Our target is an HTH gntR-type domain-containing protein from Alphaproteobacteria, a member of a well-known family of bacterial transcriptional regulators.

Here is the target sequence: MDLKQDIRESLARRRQRPLVLEVRDALEEMILIGEIAAGERLNEAALAEQLGVSRGPVREAARSLEREGLVEAVANEGVYVRRLSPRDGLELYDLRAMIAGYLCAAVAEAGDPEIALELQDFHAAMGRAMEAGAEAEYFDLNLAFHDRIAEAAGLPRARALYVSLGKEVRLMRLKVLTGPEALRQSYREHARIVEAIAVGDGEGARTAGAAHHASGKKRLLDRLRQEGGACHAPAGHAVPAPGEGRAVEPKTDLGRIT

And here is the 94-residue minibinder we start from: MKKINIDDDDDFQYLIKRFKLPPEFFESIIKYLSKNKKVTLRDILKALYKFTELVKSDPKLKNMPKEDKKELLKKLYRILLDRYIDDDDDDDDD

The predicted pose of the binder on its target:
């Protein structure tokens, strides 16, 4: 009866996974907020000490993050936080725009009035944050707004892609929702999404969702043109010094790209 | 609170004729909204939900084609925004 023994051992291993998931979530957050910089090597011993765990869970968490595209294992050198090129970022925006349109359309077609009311509550709070000039609060509400749409769409594979691509975009750490005009434009874009969902307009919701992300891409392009003037590395050498690197790496502004 | 007169409102009369709607449906929406000192976008959405239930409950209207229902709700939403929300933003003070 070796099969029963194999099953028991497999189930026991599964019960031990919660620690690895907690470590994975902690490392992911440290990467996304910039505590571990793009291109930085993961120091397993230091991270294990910092988190109060052994090194095993840290290694397993790093493998999970590699599968999600946040880190890269380099043979005989270690595991590094991925560094995305500007072109990678623009492609990720295009992919997110298509998926966002699909998710918005699904929510509108479902026609659940409770979802529309919930999204309007987020939008009203965004309006108050915009009027107060509270950019960090606006950004958090923006994330919550889009997370709610993705959850409500009932499309778990599309949601998983949307979330994963969003985390990759955050690795660029370029803040694009800055200044009163950017907030006002974003606020009007969110209003179009809410309207299309509220009236059950699937194609209108698709268009509004995609257009909102396309506006984010335009803001990213503008930032990259500014960075291109500052970077000017024609010989291909541009690895920033540790702790100085990208002057526009905002620790609290990660993920504003959407 | 200003009272909207359905009989004198070209936008509401268009919807009544185009979709063969009882005027009482719009009077119900206006009555609901008139209970608020200041109408919010959340109130507008609740009014749309209330209107949708009236249409679903009416034996002559519950089978309205999906495209007609979508057109109706889009137009009603824009009318309600214009009457209760957007007028404050059309200030020509320059």
């Amino acid at each position: 009866m070796d099969l029963k023994q194999d099953i028991r051992e497999s189930l026991a291993r599964r019960r031990q996974r919660p620690l690895v998931l907690e470590v994975r979530d902690a490392l992911e957050e440290m990467i996304l907020i910039g505590e571990i910089a793009a291109g930085e090597r993961l120091n397993e011993a230091a991270l294990a000490e910092q988190l109060g765990v052994s090194r095993g869970p840290v290694r397993e968490a790093a493998r999970s993050l590699e599968r999600e595209g946040l880190v890269e294992a380099v043979a005989n050198e270690g595991v590094y936080v991925r560094r995305l090129s500007p072109r990678d970022g623009l492609e990720l925006y295009d992919l997110r725009a298509m998926i966002a349109g699909y998710l918005c359309a699904a929510v509108a077609e479902a026609g659940d009035p409770e979802i529309a009311l919930e999204l309007q509550d987020f939008h009203a709070a965004m309006g108050r944050a915009m009027e107060a000039g509270a950019e960090a609060e606006y950004f958090d509400l923006n994330l919550a707004f889009h997370d709610r749409i993705a959850e409500a769409a009932g499309l778990p594979r599309a949601r998983a892609l949307y979330v994963s691509l969003g985390k990759e975009v955050r690795l660029m750490r370029l803040k694009v929702l800055t200044g009163p005009e950017a907030l006002r434009q974003s606020y009007r874009e969110h209003a179009r999404i809410v309207e299309a969902i509220a009236v059950g307009d699937g194609e209108g919701a698709r268009t509004a969702g995609a257009a909102h992300h396309a506006s984010g891409k335009k803001r990213l392009l503008d930032r990259l043109r500014q960075e291109g003037g500052a970077c000017h590395a024609p010989a291909g050498h541009a690895v920033p010094a540790p702790g100085e690197g990208r002057a526009v790496e905002p620790k609290t502004d990660l993920g504003r790209i959407t | 609170m200003k009272k909207i007169n359905i009989d004198d409102d070209d936008d509401f009369q268009y919807l009544i004729k185009r979709f063969k709607l009882p005027p009482e449906f719009f009077e119900s929406i206006i009555k609901y909204l008139s209970k608020n000192k200041k109408v919010t976008l959340r109130d507008i959405l609740k009014a749309l939900y209330k209107f949708t239930e009236l249409v679903k409950s009416d034996p002559k209207l519950k089978n309205m084609p999906k495209e007609d229902k979508k057109e109706l709700l889009k137009k009603l939403y824009r009318i309600l925004l214009d009457r209760y929300i957007d007028d404050d933003d059309d200030d020509d003070d320059d």

The site is a mostly helical surface where the target's nonpolar Pro113, Leu117 and Val199 lie alongside Gln120 and the acidic Asp121, Glu195 and Asp201. The binder meets it with its third and fourth helices. Every structure and binding outcome here is a computational estimate, and none has been measured.

We begin with Tyr49→Phe, in the binder's third helix. Its predicted affinity, set against the starting design, comes out far ahead. The tyrosine touches only the target's Pro113. Phenylalanine also reaches Ala116, Leu117 and Ala198, and the binder's neighbouring Leu48 now meets Ala198 too. These partners are all nonpolar, so shedding the hydroxyl probably lets the ring settle among them without burying a polar group. This becomes the best design so far.

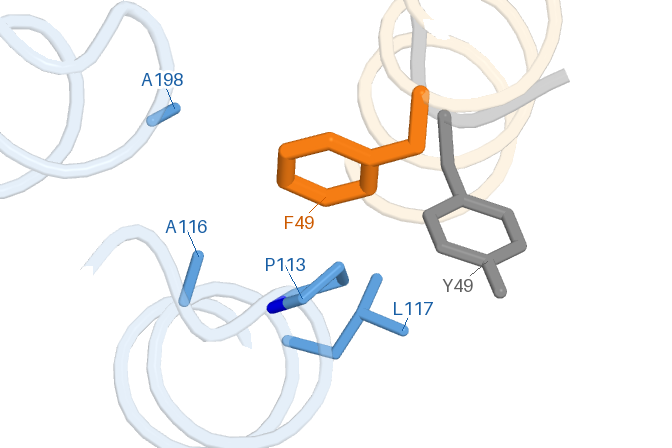
Tyr49→Phe beside the target's Pro113, Ala116, Leu117 and Ala198, with the old side chain in gray, the new one in orange and target residues in blue. Here and below, any dashes link polar atoms that lie close in one sampled model; the text follows the consensus of the predictions, so the two can differ.

With Lys74→Asp, in the fourth helix, predicted binding worsens sharply. The lysine only grazes the target's Val199 and Asp201 in this model, though it forms a salt bridge with Asp201 in the starting design. With aspartate, the binder cannot be placed reliably. A likely reason is that a negative charge replaces a positive one near an acidic surface. We keep Lys74.

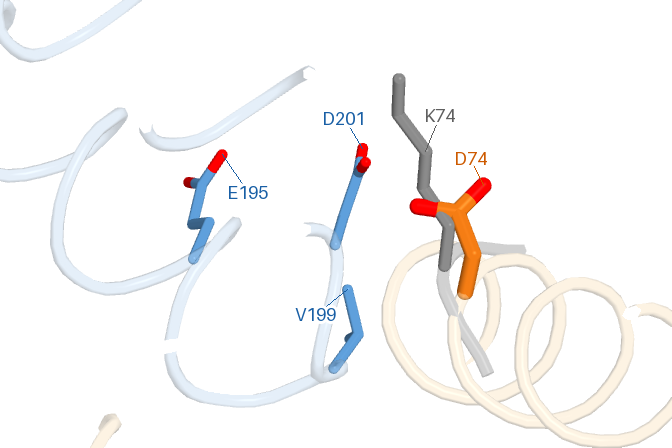
Lys74→Asp near the target's Glu195, Val199 and Asp201.

The next candidate is Leu73→Ile, and the computed verdict is a badly impaired binder. Both side chains rest against the target's Val199, but the binder's Leu48 loses Ala198. Isoleucine branches right beside the backbone, which may suit this helix poorly and shift the fit, although the contacts alone hardly explain so large a drop. Leucine stays.

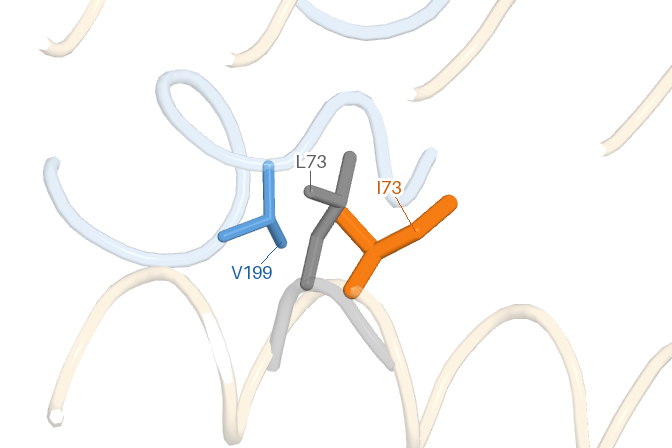
Leu73→Ile next to the target's Val199.

Judged against the best design so far, Tyr77→Ser confers greatly diminished binding in the prediction. The tyrosine lies against the target's Glu195 and Val199, and the serine variant has no dependable binding arrangement. Serine is presumably too small to cover the surface that the ring does, so we retain Tyr77.

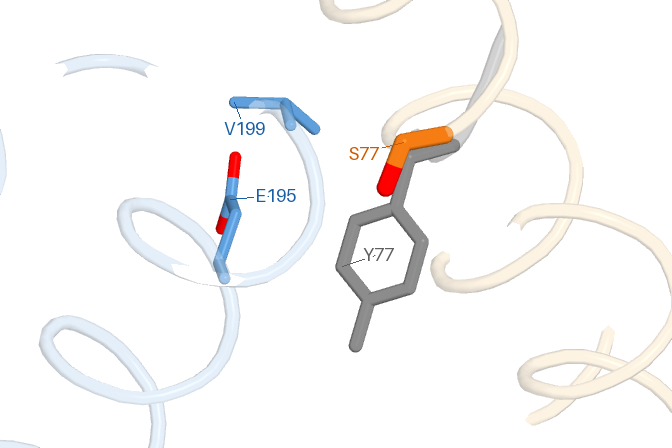
Tyr77→Ser, with the variant laid onto the earlier design's pose, near the target's Glu195 and Val199.

Back in the third helix, we modify the binder through Arg42→Tyr, and its expected affinity falls steeply. Arginine does two jobs here, leaning on the target's Leu117 and forming a salt bridge with Asp121. With tyrosine, the model cannot say with confidence where the binder sits. The missing positive charge is a plausible cause, and Arg42 remains.

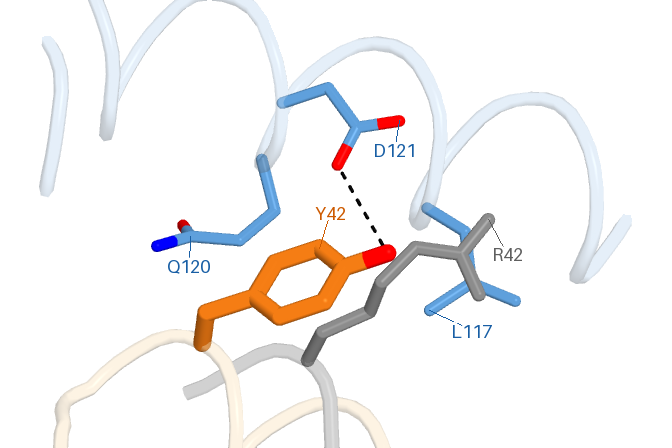
Arg42→Tyr among the target's Leu117, Gln120 and Asp121.

After Lys70→Ile, in the fourth helix, modelled binding of the target improves. The lysine touches the target's Asp201, but in the best design so far it makes no salt bridge there. Isoleucine keeps that contact and adds Gly200. A compact nonpolar side chain may simply sit more snugly against this loop, where glycine leaves the backbone exposed. We carry Ile70 forward alongside Phe49.

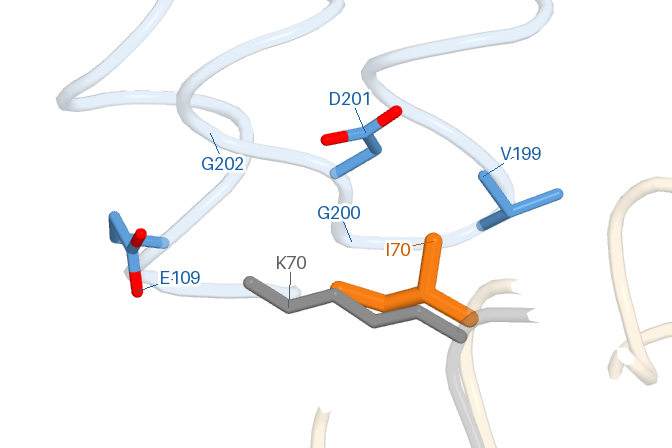
Lys70→Ile with the target's Glu109, Val199, Gly200, Asp201 and Gly202.

Now Asp91→Glu, near the binder's C-terminus. Its predicted affinity, set against the best design so far, comes out about even. Neither residue makes lasting contact with the target, and the charge is unchanged, so there is little for the interface to notice. We leave this mutation aside.

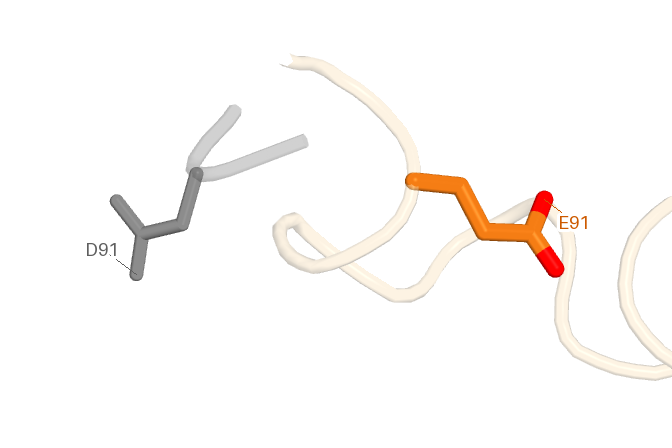
Asp91→Glu, with the old binder laid onto the new pose and no target residue close enough to be drawn.

With Phe49→His and Tyr77→Asp together, computed binding worsens greatly. Of phenylalanine's partners on the target, histidine keeps only Pro113, letting go of Ala116, Leu117 and Ala198, and the binder's Leu48 loses Ala198 as well. Meanwhile, where the tyrosine rests against the target's Glu195, aspartate brings a like charge close to it. Both lost nonpolar contact and repulsion could contribute, and we cannot divide the blame. Neither mutation is kept.

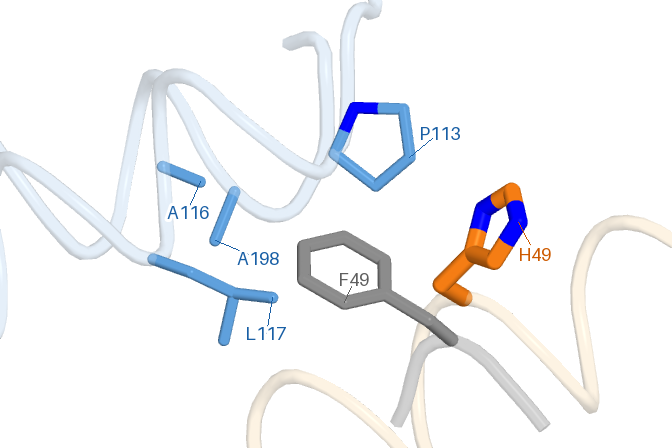
Phe49→His beside the target's Pro113, Ala116, Leu117 and Ala198.

Another candidate combines Thr52→Arg with Asp91→Glu, and the predicted verdict is an improved binder. Thr52, in the third helix, has no consistent partner on the target. The longer arginine reaches the loop at Gly111 and hydrogen-bonds to its backbone, although the binder's Phe49 gives up the target's Leu117. Glu91 still makes no lasting contact, and since it changes little on its own, Arg52 is the likely source of the gain. Both mutations enter the best design so far.

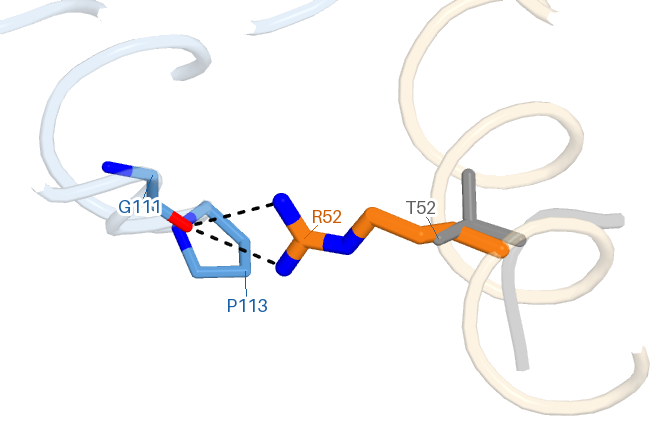
Thr52→Arg near the target's Gly111 and Pro113.

Judged against that design, Arg42→Trp confers diminished binding in the model. Tryptophan still lies against the target's Leu117 and picks up Gln120, but the contact and salt bridge with Asp121 disappear. As with tyrosine, it seems that an aromatic surface cannot make up for the charge. We stay with arginine.

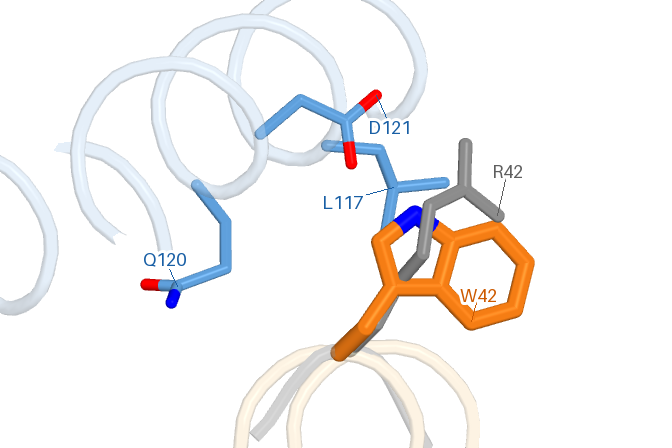
Arg42→Trp among the target's Leu117, Gln120 and Asp121.

One residue earlier, we change the binder through Leu41→Ala, and its predicted affinity holds roughly steady. Alanine touches the target's Gln120 just as leucine does. The binder's Arg42 fits less closely against Asp121 but keeps its salt bridge. Leucine's extra bulk apparently adds little against this polar partner. With nothing gained, Leu41 stays.

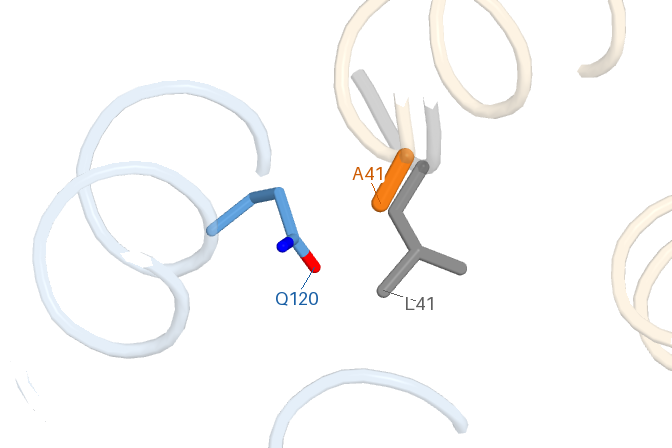
Leu41→Ala next to the target's Gln120.

After Leu73→Met, expected binding of the target remains comparable. Methionine takes over leucine's contact with the target's Val199, and nothing is lost elsewhere. All three residues we have seen here are nonpolar, but only isoleucine branches beside the backbone, which suggests that shape matters at this position. We continue with leucine.

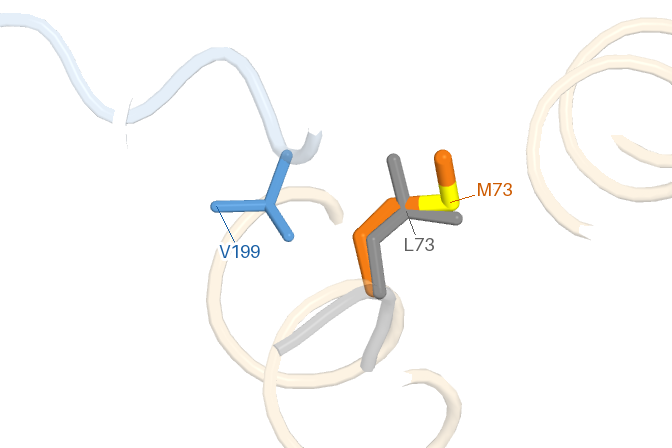
Leu73→Met next to the target's Val199.

Next come Lys66→Tyr and Lys74→Tyr, both in the fourth helix. The computed affinity of this variant, set against the best design so far, comes out far behind. Position 66 goes from brushing the target's Glu109 to brushing Asp201 and Gly202. Lys74 touches Val199 and forms a salt bridge with Asp201, whereas Tyr74 spreads over Glu195, Ala196, Val199 and Asp201, trading that bridge for a hydrogen bond.

Across the interface, the binder's Phe49 loses Ala198, Arg42 loosens against Asp121, and Arg52 moves its backbone hydrogen bond from Gly111 to Ala108. So a broader local contact need not mean a better complex. Removing positive charges near an acidic surface and disturbing the fit may both matter, but we cannot single out either mutation, and both lysines stay.

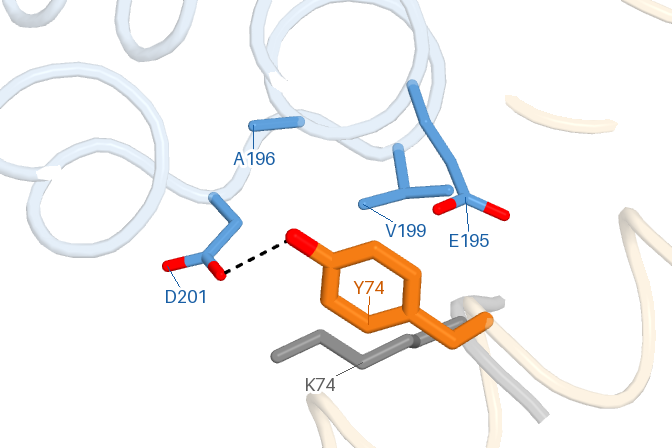
Lys74→Tyr with the target's Glu195, Ala196, Val199 and Asp201.

With Leu41→Ser, predicted binding holds about level. Serine keeps the contact with the target's Gln120, and the binder's Arg42 again eases away from Asp121 while retaining the salt bridge. This position appears to accept a small polar residue as readily as a nonpolar one. The best design so far is unchanged.

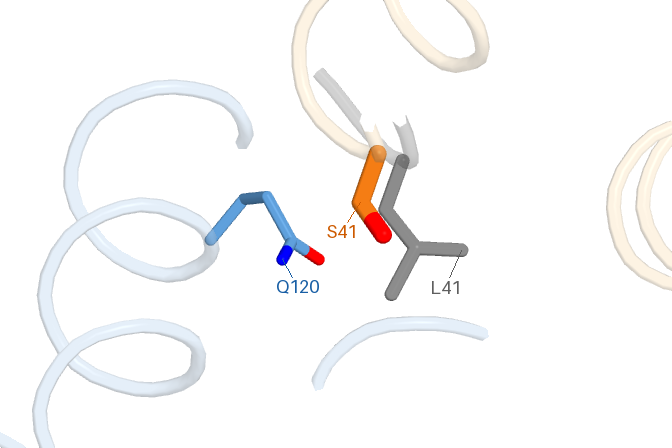
Leu41→Ser next to the target's Gln120.

For the Arg42→Lys candidate, the modelled verdict is an essentially equivalent binder. Lysine reproduces arginine's contacts with the target's Leu117 and Asp121, salt bridge included, though the binder's Lys74 slips off Val199. Taken with the aromatic variants, this suggests that a positive charge on a long, flexible chain is what counts. We keep Arg42.

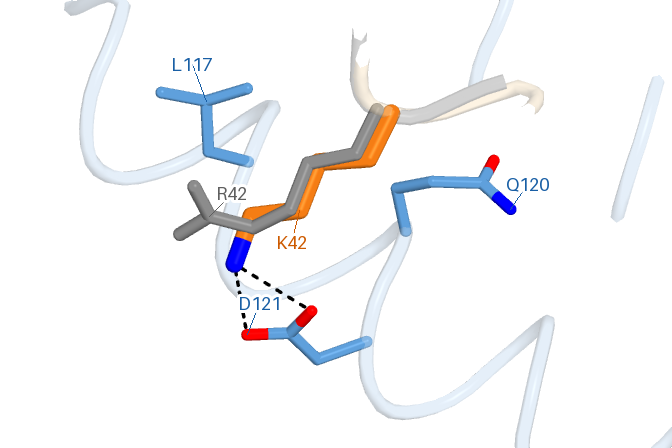
Arg42→Lys among the target's Leu117, Gln120 and Asp121.

Judged against the best design so far, Arg52→Pro confers much weaker predicted binding. The hydrogen bond to the backbone of the target's Gly111 vanishes, and proline finds no regular partner. The binder's Phe49 regains Leu117, but Leu48 loses Ala198 and Arg42 sits less tightly against Asp121. Threonine lacks that hydrogen bond too, so the size of the drop may also reflect proline distorting the third helix. Arg52 remains.

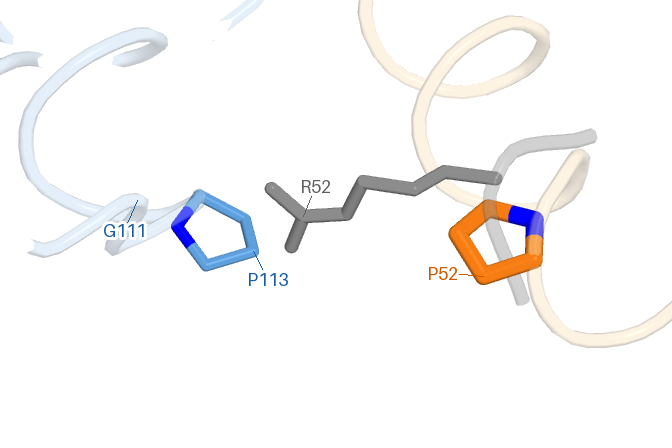
Arg52→Pro near the target's Gly111 and Pro113.

We modify the binder through Phe49→Thr, and its computed affinity falls. Threonine holds on to the target's Pro113 but reaches neither Ala116 nor Ala198. The binder's Arg52 switches its backbone hydrogen bond from Gly111 to Ala198, and Arg42 loosens against Asp121. Like tyrosine and histidine, threonine carries a polar group and engages only the proline, which suggests that this patch prefers a large, wholly nonpolar side chain. We keep phenylalanine.

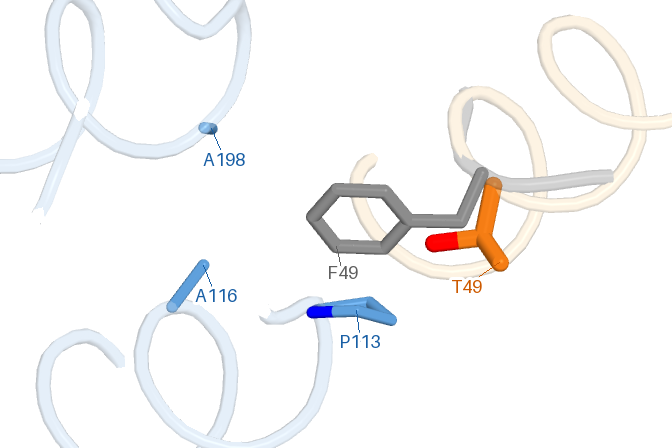
Phe49→Thr beside the target's Pro113, Ala116 and Ala198.

The best design overall therefore carries Tyr49→Phe, Thr52→Arg, Lys70→Ile and Asp91→Glu. It is predicted to bind far better than the starting design, and its interface is modelled with confidence.

Here is its sequence: MKKINIDDDDDFQYLIKRFKLPPEFFESIIKYLSKNKKVTLRDILKALFKFRELVKSDPKLKNMPKEDKIELLKKLYRILLDRYIDDDDDEDDD

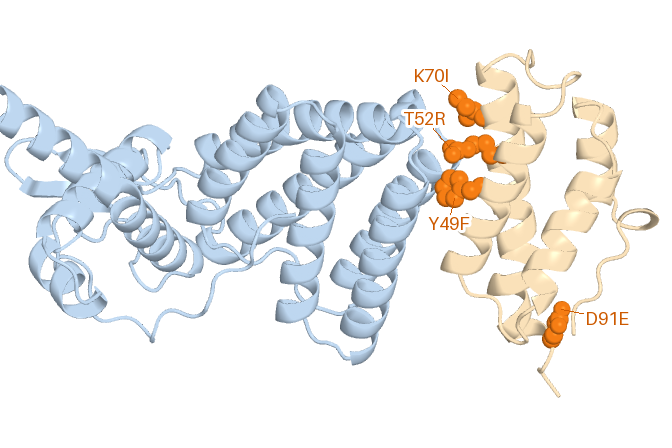
The whole final complex, with the target in pale blue, the binder in pale orange and the side chains that differ from the start as orange spheres.

So what does this target want from a binder? The predictions favor a nonpolar core, with the binder's Phe49 against the target's Pro113, Ala116 and Ala198, supported by Leu45 on Leu117 and Leu48 on Ala198. They favor leucine or methionine at binder position 73 against Val199, isoleucine at 70 against the Gly200 and Asp201 loop, and the tyrosine ring at 77 beside Glu195.

Around that core, they favor positive side chains: arginine or lysine at binder position 42 for the target's Asp121, lysine at 74 for Asp201, and arginine at 52 to reach the Gly111 backbone. The binder's Arg78 also pairs with Glu195, though, like Leu45 and Leu48, it is never varied. Position 41 tolerates small residues, and either acid serves at 91.

The predictions argue against polar groups at binder position 49, aromatics at 42, proline at 52, isoleucine at 73, a small residue at 77, and negative charges facing the target's Glu195 and Asp201.